A Nanobody Against an Archaeal AsnC/Lrp Ligand Binding Domain

A phenylalanine, set in a loop just beyond the end of a helix, lay in the middle of the site addressed here. The target was a transcription regulator AsnC/Lrp ligand binding domain-containing protein from Euryarchaeota, possibly represented by a single domain, and the binder was a nanobody of 114 residues. No experiments were used, so every structure and every effect on binding is a computational prediction.

Target sequence: MEKDEDYERMLSNYYGEDQVMALIMLKIDTKEAEAIAHTVSQFEKVEDLFMVTGDVDIILKARFDNYKNLKSFVLDSLAPVKGIKETKTMMVVTAFKEGNQLLVPSEAKS

Starting nanobody: QVQLQESGGGLVQAGGSLRLSCAASGSSSRIISGGWYRQAPGKQREFVAISSDYVTNYAGSVKGRFTISRDNAKNTVYLQMNSLEPEDTAVYYCNVYISSSVYWGQGTQVTVSA

Predicted starting complex, target first:
């Protein structure tokens, strides 16, 4: 019990309290979707951005120091973008592979 | 076809100001989106600012000190850089979206001495 609590505190200090990664889905109501995608792909926090098929138009991946900064990005950076109709944020629980690299769970998430 | 002319870089002391310009020629279309990136020695290129028809946005490290703008009559993007610090030293590249294509400038050196 005490050892398990120390281990979980260590993981929280390393990953959980401060860093978040999100997949953010955008619905765009305009023929100018490519120009909007180009604009949003330039934002500092956007690591990846794809135009996709289906019910949404864009999926982007972004990373933040904490949830407050994620919230600020959505409200202060994405919401002002003319042409974005909907934003849906999905926080990443665990990243198993990123950038064609398996993520090692030994010191990171397992 | 589309050519970008960057200007306004140079050497300045900390606390000083510079204004970068990026003029697009060779197209009758106007700039839809213009932005600035910078690359310091040994570092990856990083976003600085963007001005588009859809939004204006800044990197956190420059917000409040830098101002991006566009002049549609001159097809030119500007970056006003105030309160410069040595950490702003980099080659600055403009990037524009015009005529449904993206173009990059050749870069202009900004050096901020202590």
């Amino acid at each position: 019990m005490e050892k398990d609590e120390d281990y979980e505190r260590m993981l929280s200090n390393y990953y959980g309290e401060d860093q978040v990664m999100a997949l953010i889905m955008l619905k765009i109501d305009t023929k100018e979707a490519e120009a909007i995608a180009h604009t949003v792909s330039q934002f500092e926090k956007v690591e990846d951005l794809f135009m996709v098929t289906g019910d949404v138009d864009i999926i982007l991946k972004a990373r933040f120091d904490n949830y407050k900064n994620l919230k600020s990005f959505v409200l202060d950076s994405l919401a002002p973008v003319k042409g974005i109709k909907e934003t849906k944020t999905m926080m990443v629980v665990t990243a198993f592979k990123e950038g064609n690299q398996l993520l090692v769970p030994s010191e990171a998430k397992s | 076809q589309v050519q970008l002319q960057e200007s306004g870089g140079g050497l300045v002391q900390a606390g000083g100001s510079l204004r970068l310009s990026c003029a697009a020629s060779g197209s009758s279309s106007r700039i839809i989106s213009g932005g600035w990136y910078r690359q310091a020695p040994g570092k990856q290129r990083e976003f600085v600012a963007i001005s588009s028809d859809y939004v204006t946005n800044y990197a956190g490290s420059v917000k409040g000190r830098f101002t991006i703008s566009r002049d549609n009559a001159k097809n030119t993007v500007y970056l006003q850089m105030n309160s410069l610090e040595p950490e702003d030293t980099a080659v600055y590249y403009c990037n524009v979206y015009i005529s449904s294509s993206v173009y990059w400038g050749q870069g202009t050196q900004v050096t901020v001495s202590a």

Residues are numbered sequentially along each chain, not by an antibody scheme. The phenylalanine was the target's Phe43, and the site took in the helical stretch from Glu32 to Gln42, the neighboring Glu44, and a second patch formed by Ser77, Pro80, Val81 and Lys82. The nanobody covered it with CDR2, CDR3 and part of its framework. Each step made one substitution in the parent, the best design up to that point, and was judged against it.

The first step was V102Y, in CDR3, where the valine had packed against the target's His38. The variant was predicted to bind much more weakly, and no reliable pose emerged. A tyrosine ring may have been too large for the space that valine filled beside the helix.

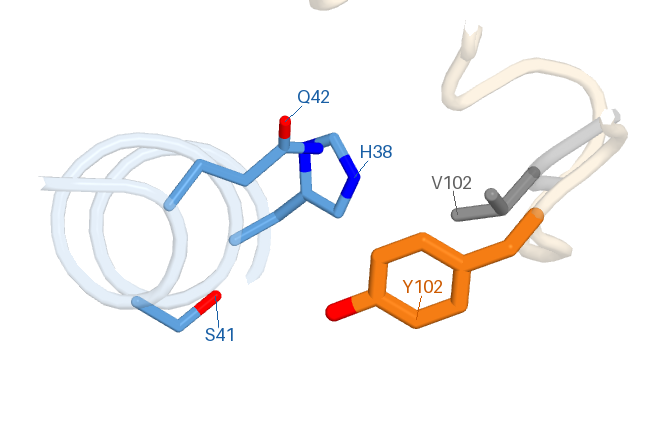
V102Y near target residues His38, Ser41 and Gln42, with the old side chain in gray, the new one in orange and the target's residues in blue. Throughout, dashed lines are the polar contacts of just the one model drawn; the text counts only contacts that most of the models share.

D53M replaced a CDR2 aspartate that only grazed the target's Lys82. It was predicted to destabilize the complex greatly, leaving the nanobody's placement uncertain. So faint a contact hardly explained this, although the aspartate may have supported the CDR2 turn or supplied a useful negative charge near the lysine.

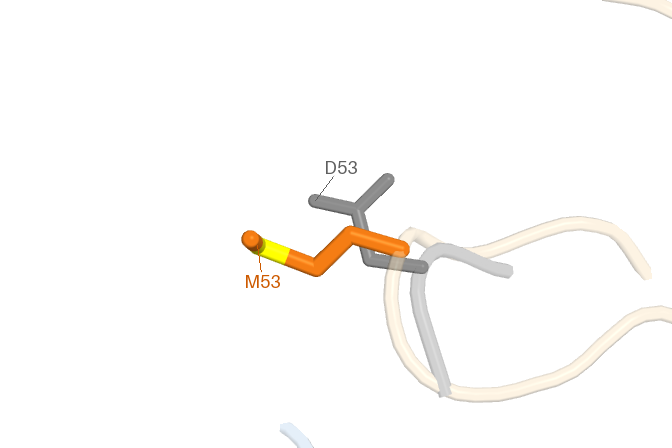
D53M, with no target residue near enough to be drawn.

In CDR3, S100R altered a serine that had no lasting contact with the target. Predicted binding was essentially unchanged, and the parent was kept. The arginine did form a salt bridge with the target's Glu34, but the cost of taking two charges partly out of water and ordering a flexible side chain may have canceled the gain.

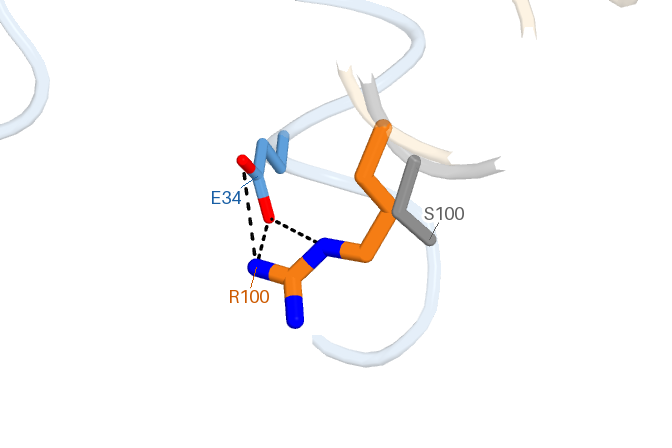
S100R and the target's Glu34.

G34A added a methyl group to a CDR1 glycine that likewise made no steady contact. Much weaker binding was predicted, with no dependable pose. The contacts offered no explanation; the nanobody's own packing or backbone geometry may have required a residue without a side chain.

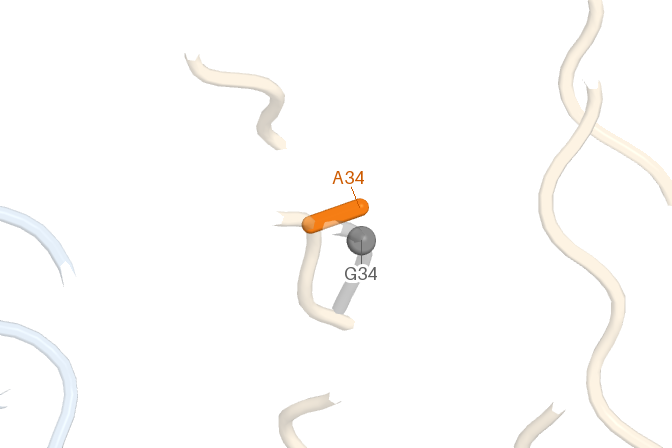
G34A, shown without target residues because none lies close by.

The next step, A59R, changed a CDR2 alanine that just reached the target's Glu44. This variant was predicted to bind more tightly and became the parent. Arg59 packed against Glu44 and formed a salt bridge with it. The neighboring backbone of the nanobody's Gly60 already hydrogen-bonded to that glutamate, which perhaps held it in position and made this ion pair more rewarding than the one with Glu34.

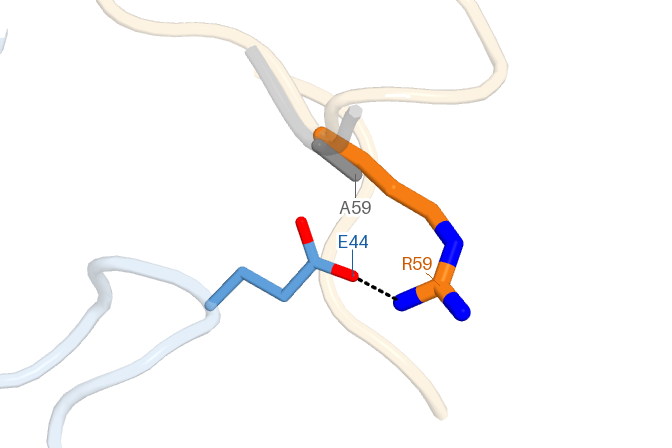
A59R beside the target's Glu44.

Y97F removed the hydroxyl from a CDR3 tyrosine that lay against the target's Ala35 and His38. The substitution was predicted to destabilize the complex substantially. Phenylalanine still packed against both residues, so the contacts did not account for the loss. The hydroxyl evidently contributed something, although it had no identified hydrogen bond to the target.

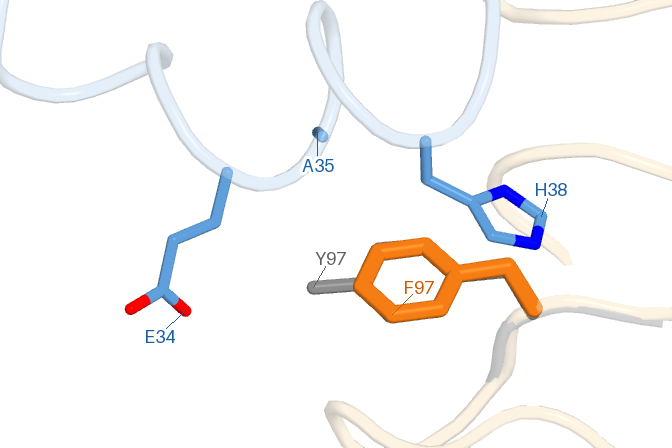
Y97F with target residues Glu34, Ala35 and His38.

Y54F made the same chemical change in CDR2. Tyr54 hydrogen-bonded to the target's Glu32, packed against Glu32, Ala35, Ile36 and Lys82, and shared a backbone-to-backbone hydrogen bond with Lys82. Here predicted binding stayed about level, and the parent retained its tyrosine. Phenylalanine gave up the bond to Glu32 but preserved the packing and the backbone bond, suggesting that the ring mattered more than its hydroxyl.

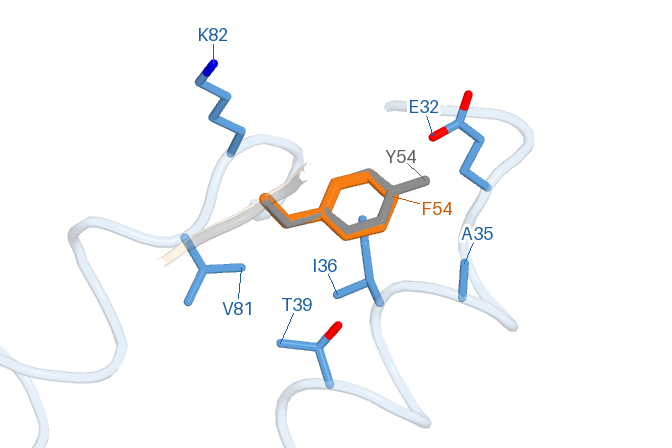
Y54F among target residues Glu32, Ala35, Ile36 and Lys82.

Y97R exchanged the ring lying on the target's Ala35 and His38 for a long, positively charged side chain. The variant was predicted to bind far more weakly and could not be placed with confidence. Although the target's Glu34 was nearby, flexible arginine probably could not reproduce the fit of a flat ring with a polar tip.

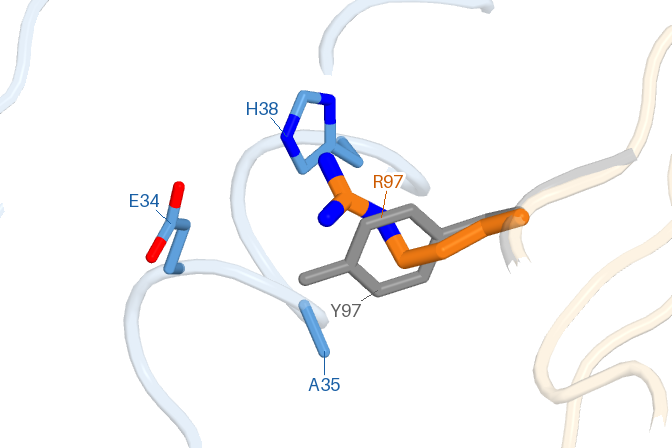
Y97R laid onto the parent's pose, with target residues Glu34, Ala35 and His38.

Y97I offered the same patch, the target's Ala35 and His38, a branched hydrocarbon in place of tyrosine. A large destabilization was predicted, and the pose was again unresolved. Isoleucine has neither the ring nor the hydroxyl, and hydrophobicity alone seemed insufficient.

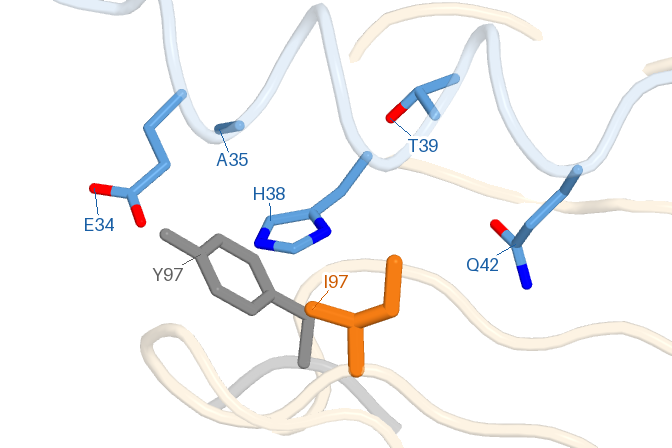
Y97I near target residues Ala35, His38 and Thr39.

Y54A cut the CDR2 tyrosine back to a methyl group, removing the ring that touched the target's Glu32, Ala35, Ile36 and Lys82. Predicted binding became much weaker, and no convincing complex was obtained. Alanine presumably left empty the space between the helix and Lys82 that either aromatic residue could fill.

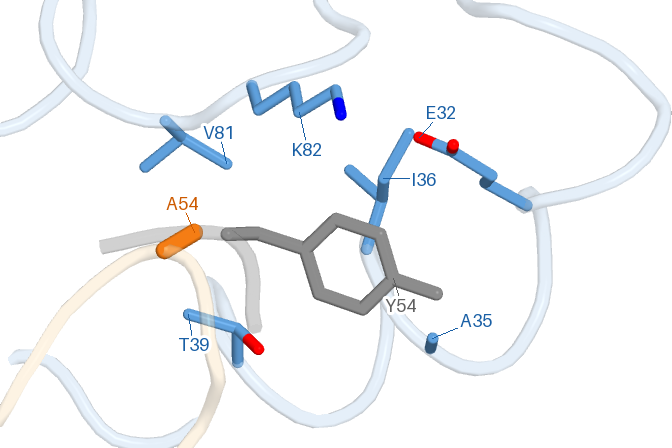
Y54A with target residues Glu32, Ala35, Ile36 and Lys82.

D53Y put an aromatic side chain in place of the aspartate that brushed the target's Lys82. It was predicted to destabilize the complex severely and gave no trustworthy pose. Methionine and tyrosine were both larger and uncharged, so the two results could not distinguish a need for small size from a need for charge or a role in shaping the loop.

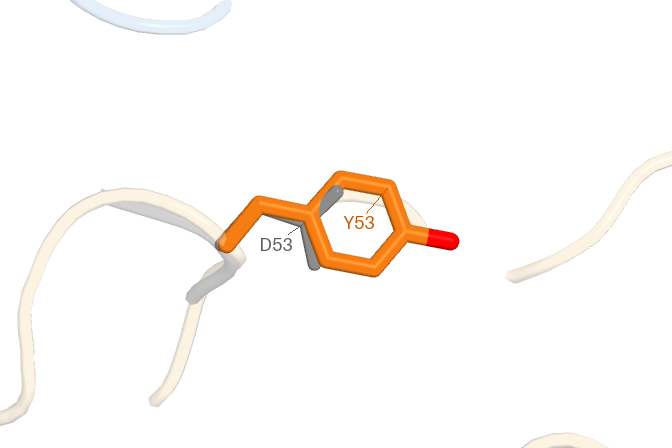
D53Y, with no target residue within drawing range.

In CDR1, I32Y enlarged an isoleucine that made only glancing contact with the target's Ala35. The nanobody was predicted to bind far more weakly, with its orientation left in doubt. The ring may have crowded the helix or neighboring nanobody loops, but the contacts did not settle the cause.

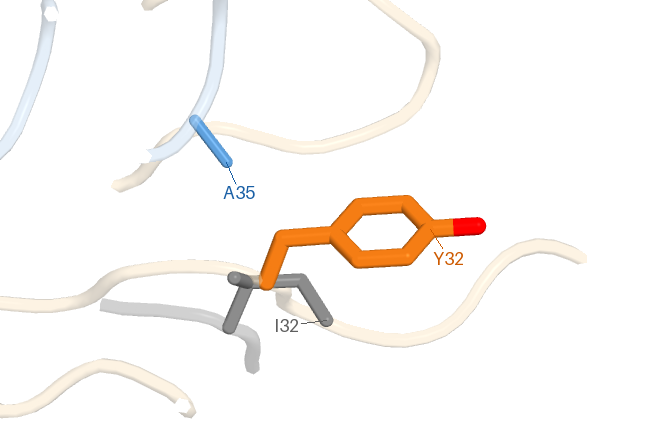
I32Y and the target's Ala35.

Y54I placed an aliphatic residue where tyrosine spanned the target's Glu32, Ala35, Ile36 and Lys82. The prediction was for much weaker binding, without a well-defined pose. Isoleucine is shorter and branches close to the backbone, so it probably could not cover the surface as a flat ring did.

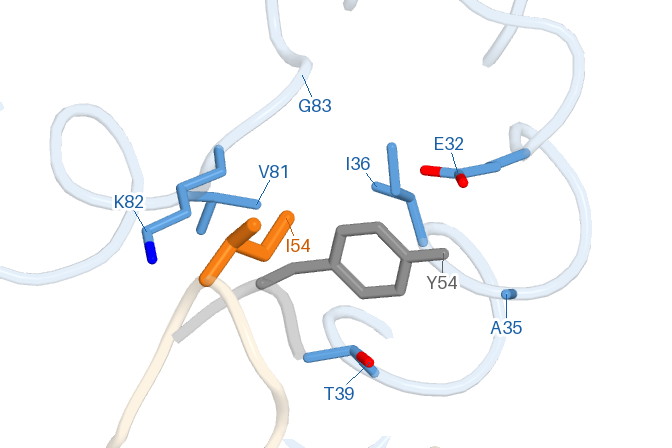
Y54I laid onto the parent's pose, with target residues Glu32, Ala35, Ile36 and Lys82.

S101V changed a CDR3 serine that had no consistent contact with the target. It was predicted to stabilize the complex, and the variant, now carrying both A59R and S101V, became the parent. The valine made no steady contact either, so any benefit was apparently indirect. Valine favors an extended backbone and may have steadied the loop that presented the nanobody's Tyr97 and Val102.

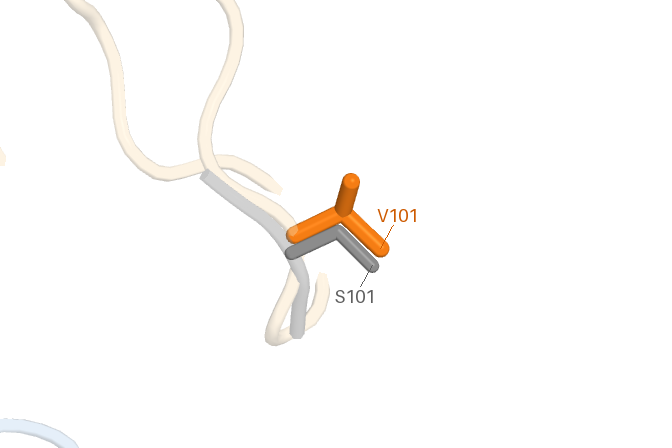
S101V, with no target residue close enough to appear.

In this new parent, Y97L replaced the tyrosine resting on the target's Ala35 and His38. The variant was predicted to bind much more weakly. Leucine reached His38 but not Ala35, and elsewhere the nanobody's Tyr54 lost its packing on Lys82 and its Val102 lost contact with His38. Taken with the other replacements, this suggested that the complete tyrosine, ring and hydroxyl together, helped seat the nanobody on the helix.

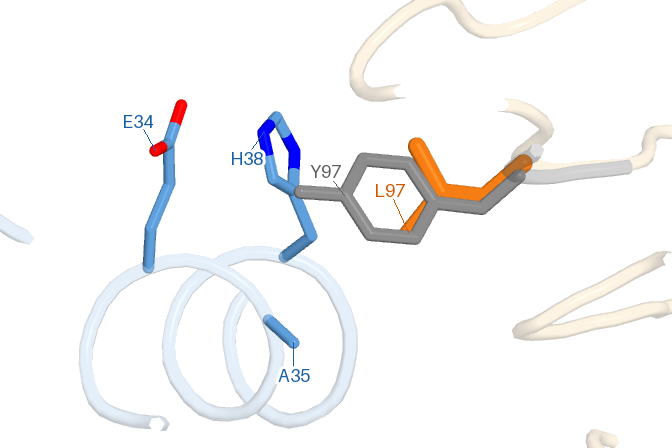
Y97L beside target residues Glu34, Ala35 and His38.

Y54I was then repeated with Val101 present, again removing the ring from the target's Glu32, Ala35, Ile36 and Lys82. As before, it was predicted to destabilize the complex greatly and yielded no reliable pose. The change in CDR3 apparently did not relieve the need for an aromatic residue in CDR2.

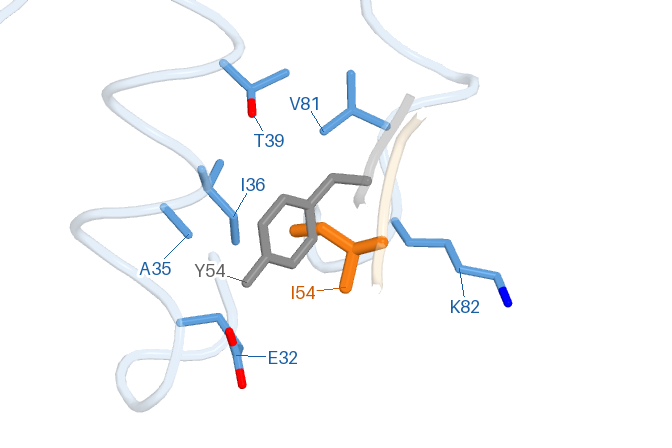
Y54I in the Val101 background, with target residues Glu32, Ala35, Ile36 and Lys82.

N95T shortened a CDR3 asparagine that hydrogen-bonded to the target's Gln42. Little difference in binding was predicted, and the parent stood. Threonine made only marginal contact with Gln42, and the nanobody's Tyr54 no longer packed on Lys82. The asparagine's bond may have been dispensable because the framework residue Tyr37 also hydrogen-bonded to Gln42.

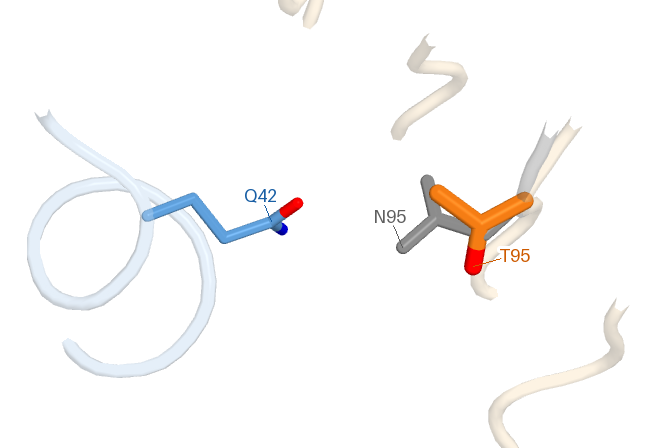
N95T and the target's Gln42.

Y54F was also revisited with Val101 present, at the tyrosine that bonded to the target's Glu32 and packed between the helix and Lys82. It was predicted to bind about as tightly as the parent and was not adopted. Once more the side-chain hydrogen bond disappeared while the packing and the backbone bond to Lys82 remained, consistent with the ring doing most of the work.

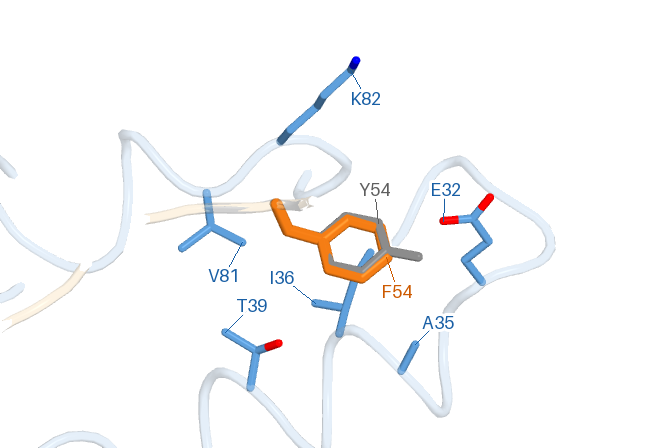
Y54F in the Val101 background, with target residues Glu32, Ala35, Ile36 and Lys82.

The best design overall therefore carried A59R and S101V. It was predicted to bind much more tightly than the starting nanobody, although its modelled interface was only moderately certain.

Final nanobody: QVQLQESGGGLVQAGGSLRLSCAASGSSSRIISGGWYRQAPGKQREFVAISSDYVTNYRGSVKGRFTISRDNAKNTVYLQMNSLEPEDTAVYYCNVYISSVVYWGQGTQVTVSA

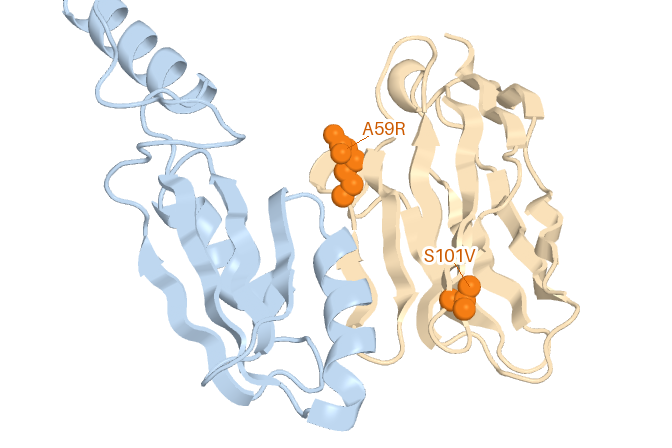
The final complex, with the target in pale blue, the nanobody in pale orange and the side chains that differ from the start as orange spheres.

Against this target, the predictions favored two aromatic anchors on the binder. Position 54 needed a ring, either tyrosine or phenylalanine, between the target's Glu32, Ala35, Ile36 and Lys82. Position 97, on Ala35 and His38, accepted only tyrosine among the residues tried. Arginine was favored at 59, opposite Glu44, and valine at 101, whereas a salt bridge to Glu34 brought no evident gain and position 95 tolerated either asparagine or threonine.

The rest of the modelled interface was never varied, so its preferences remained untested. The binder's Phe47, Val55 and Asn57 surrounded the target's Phe43, with Val55 also reaching Pro80 and Val81, and Ile50 lay on Thr39 and Gln42. Hydrogen bonds ran from the binder's Tyr37, Ser52, Asn57 and Gly60 backbone to the target's Gln42, Thr39, Ser77 and Glu44, respectively. The predictions argued against replacing either anchor with a nonaromatic residue, against tyrosine at binder positions 32 and 102, against large uncharged replacements for Asp53, and against even a methyl group at Gly34, although some of these positions scarcely met the target at all.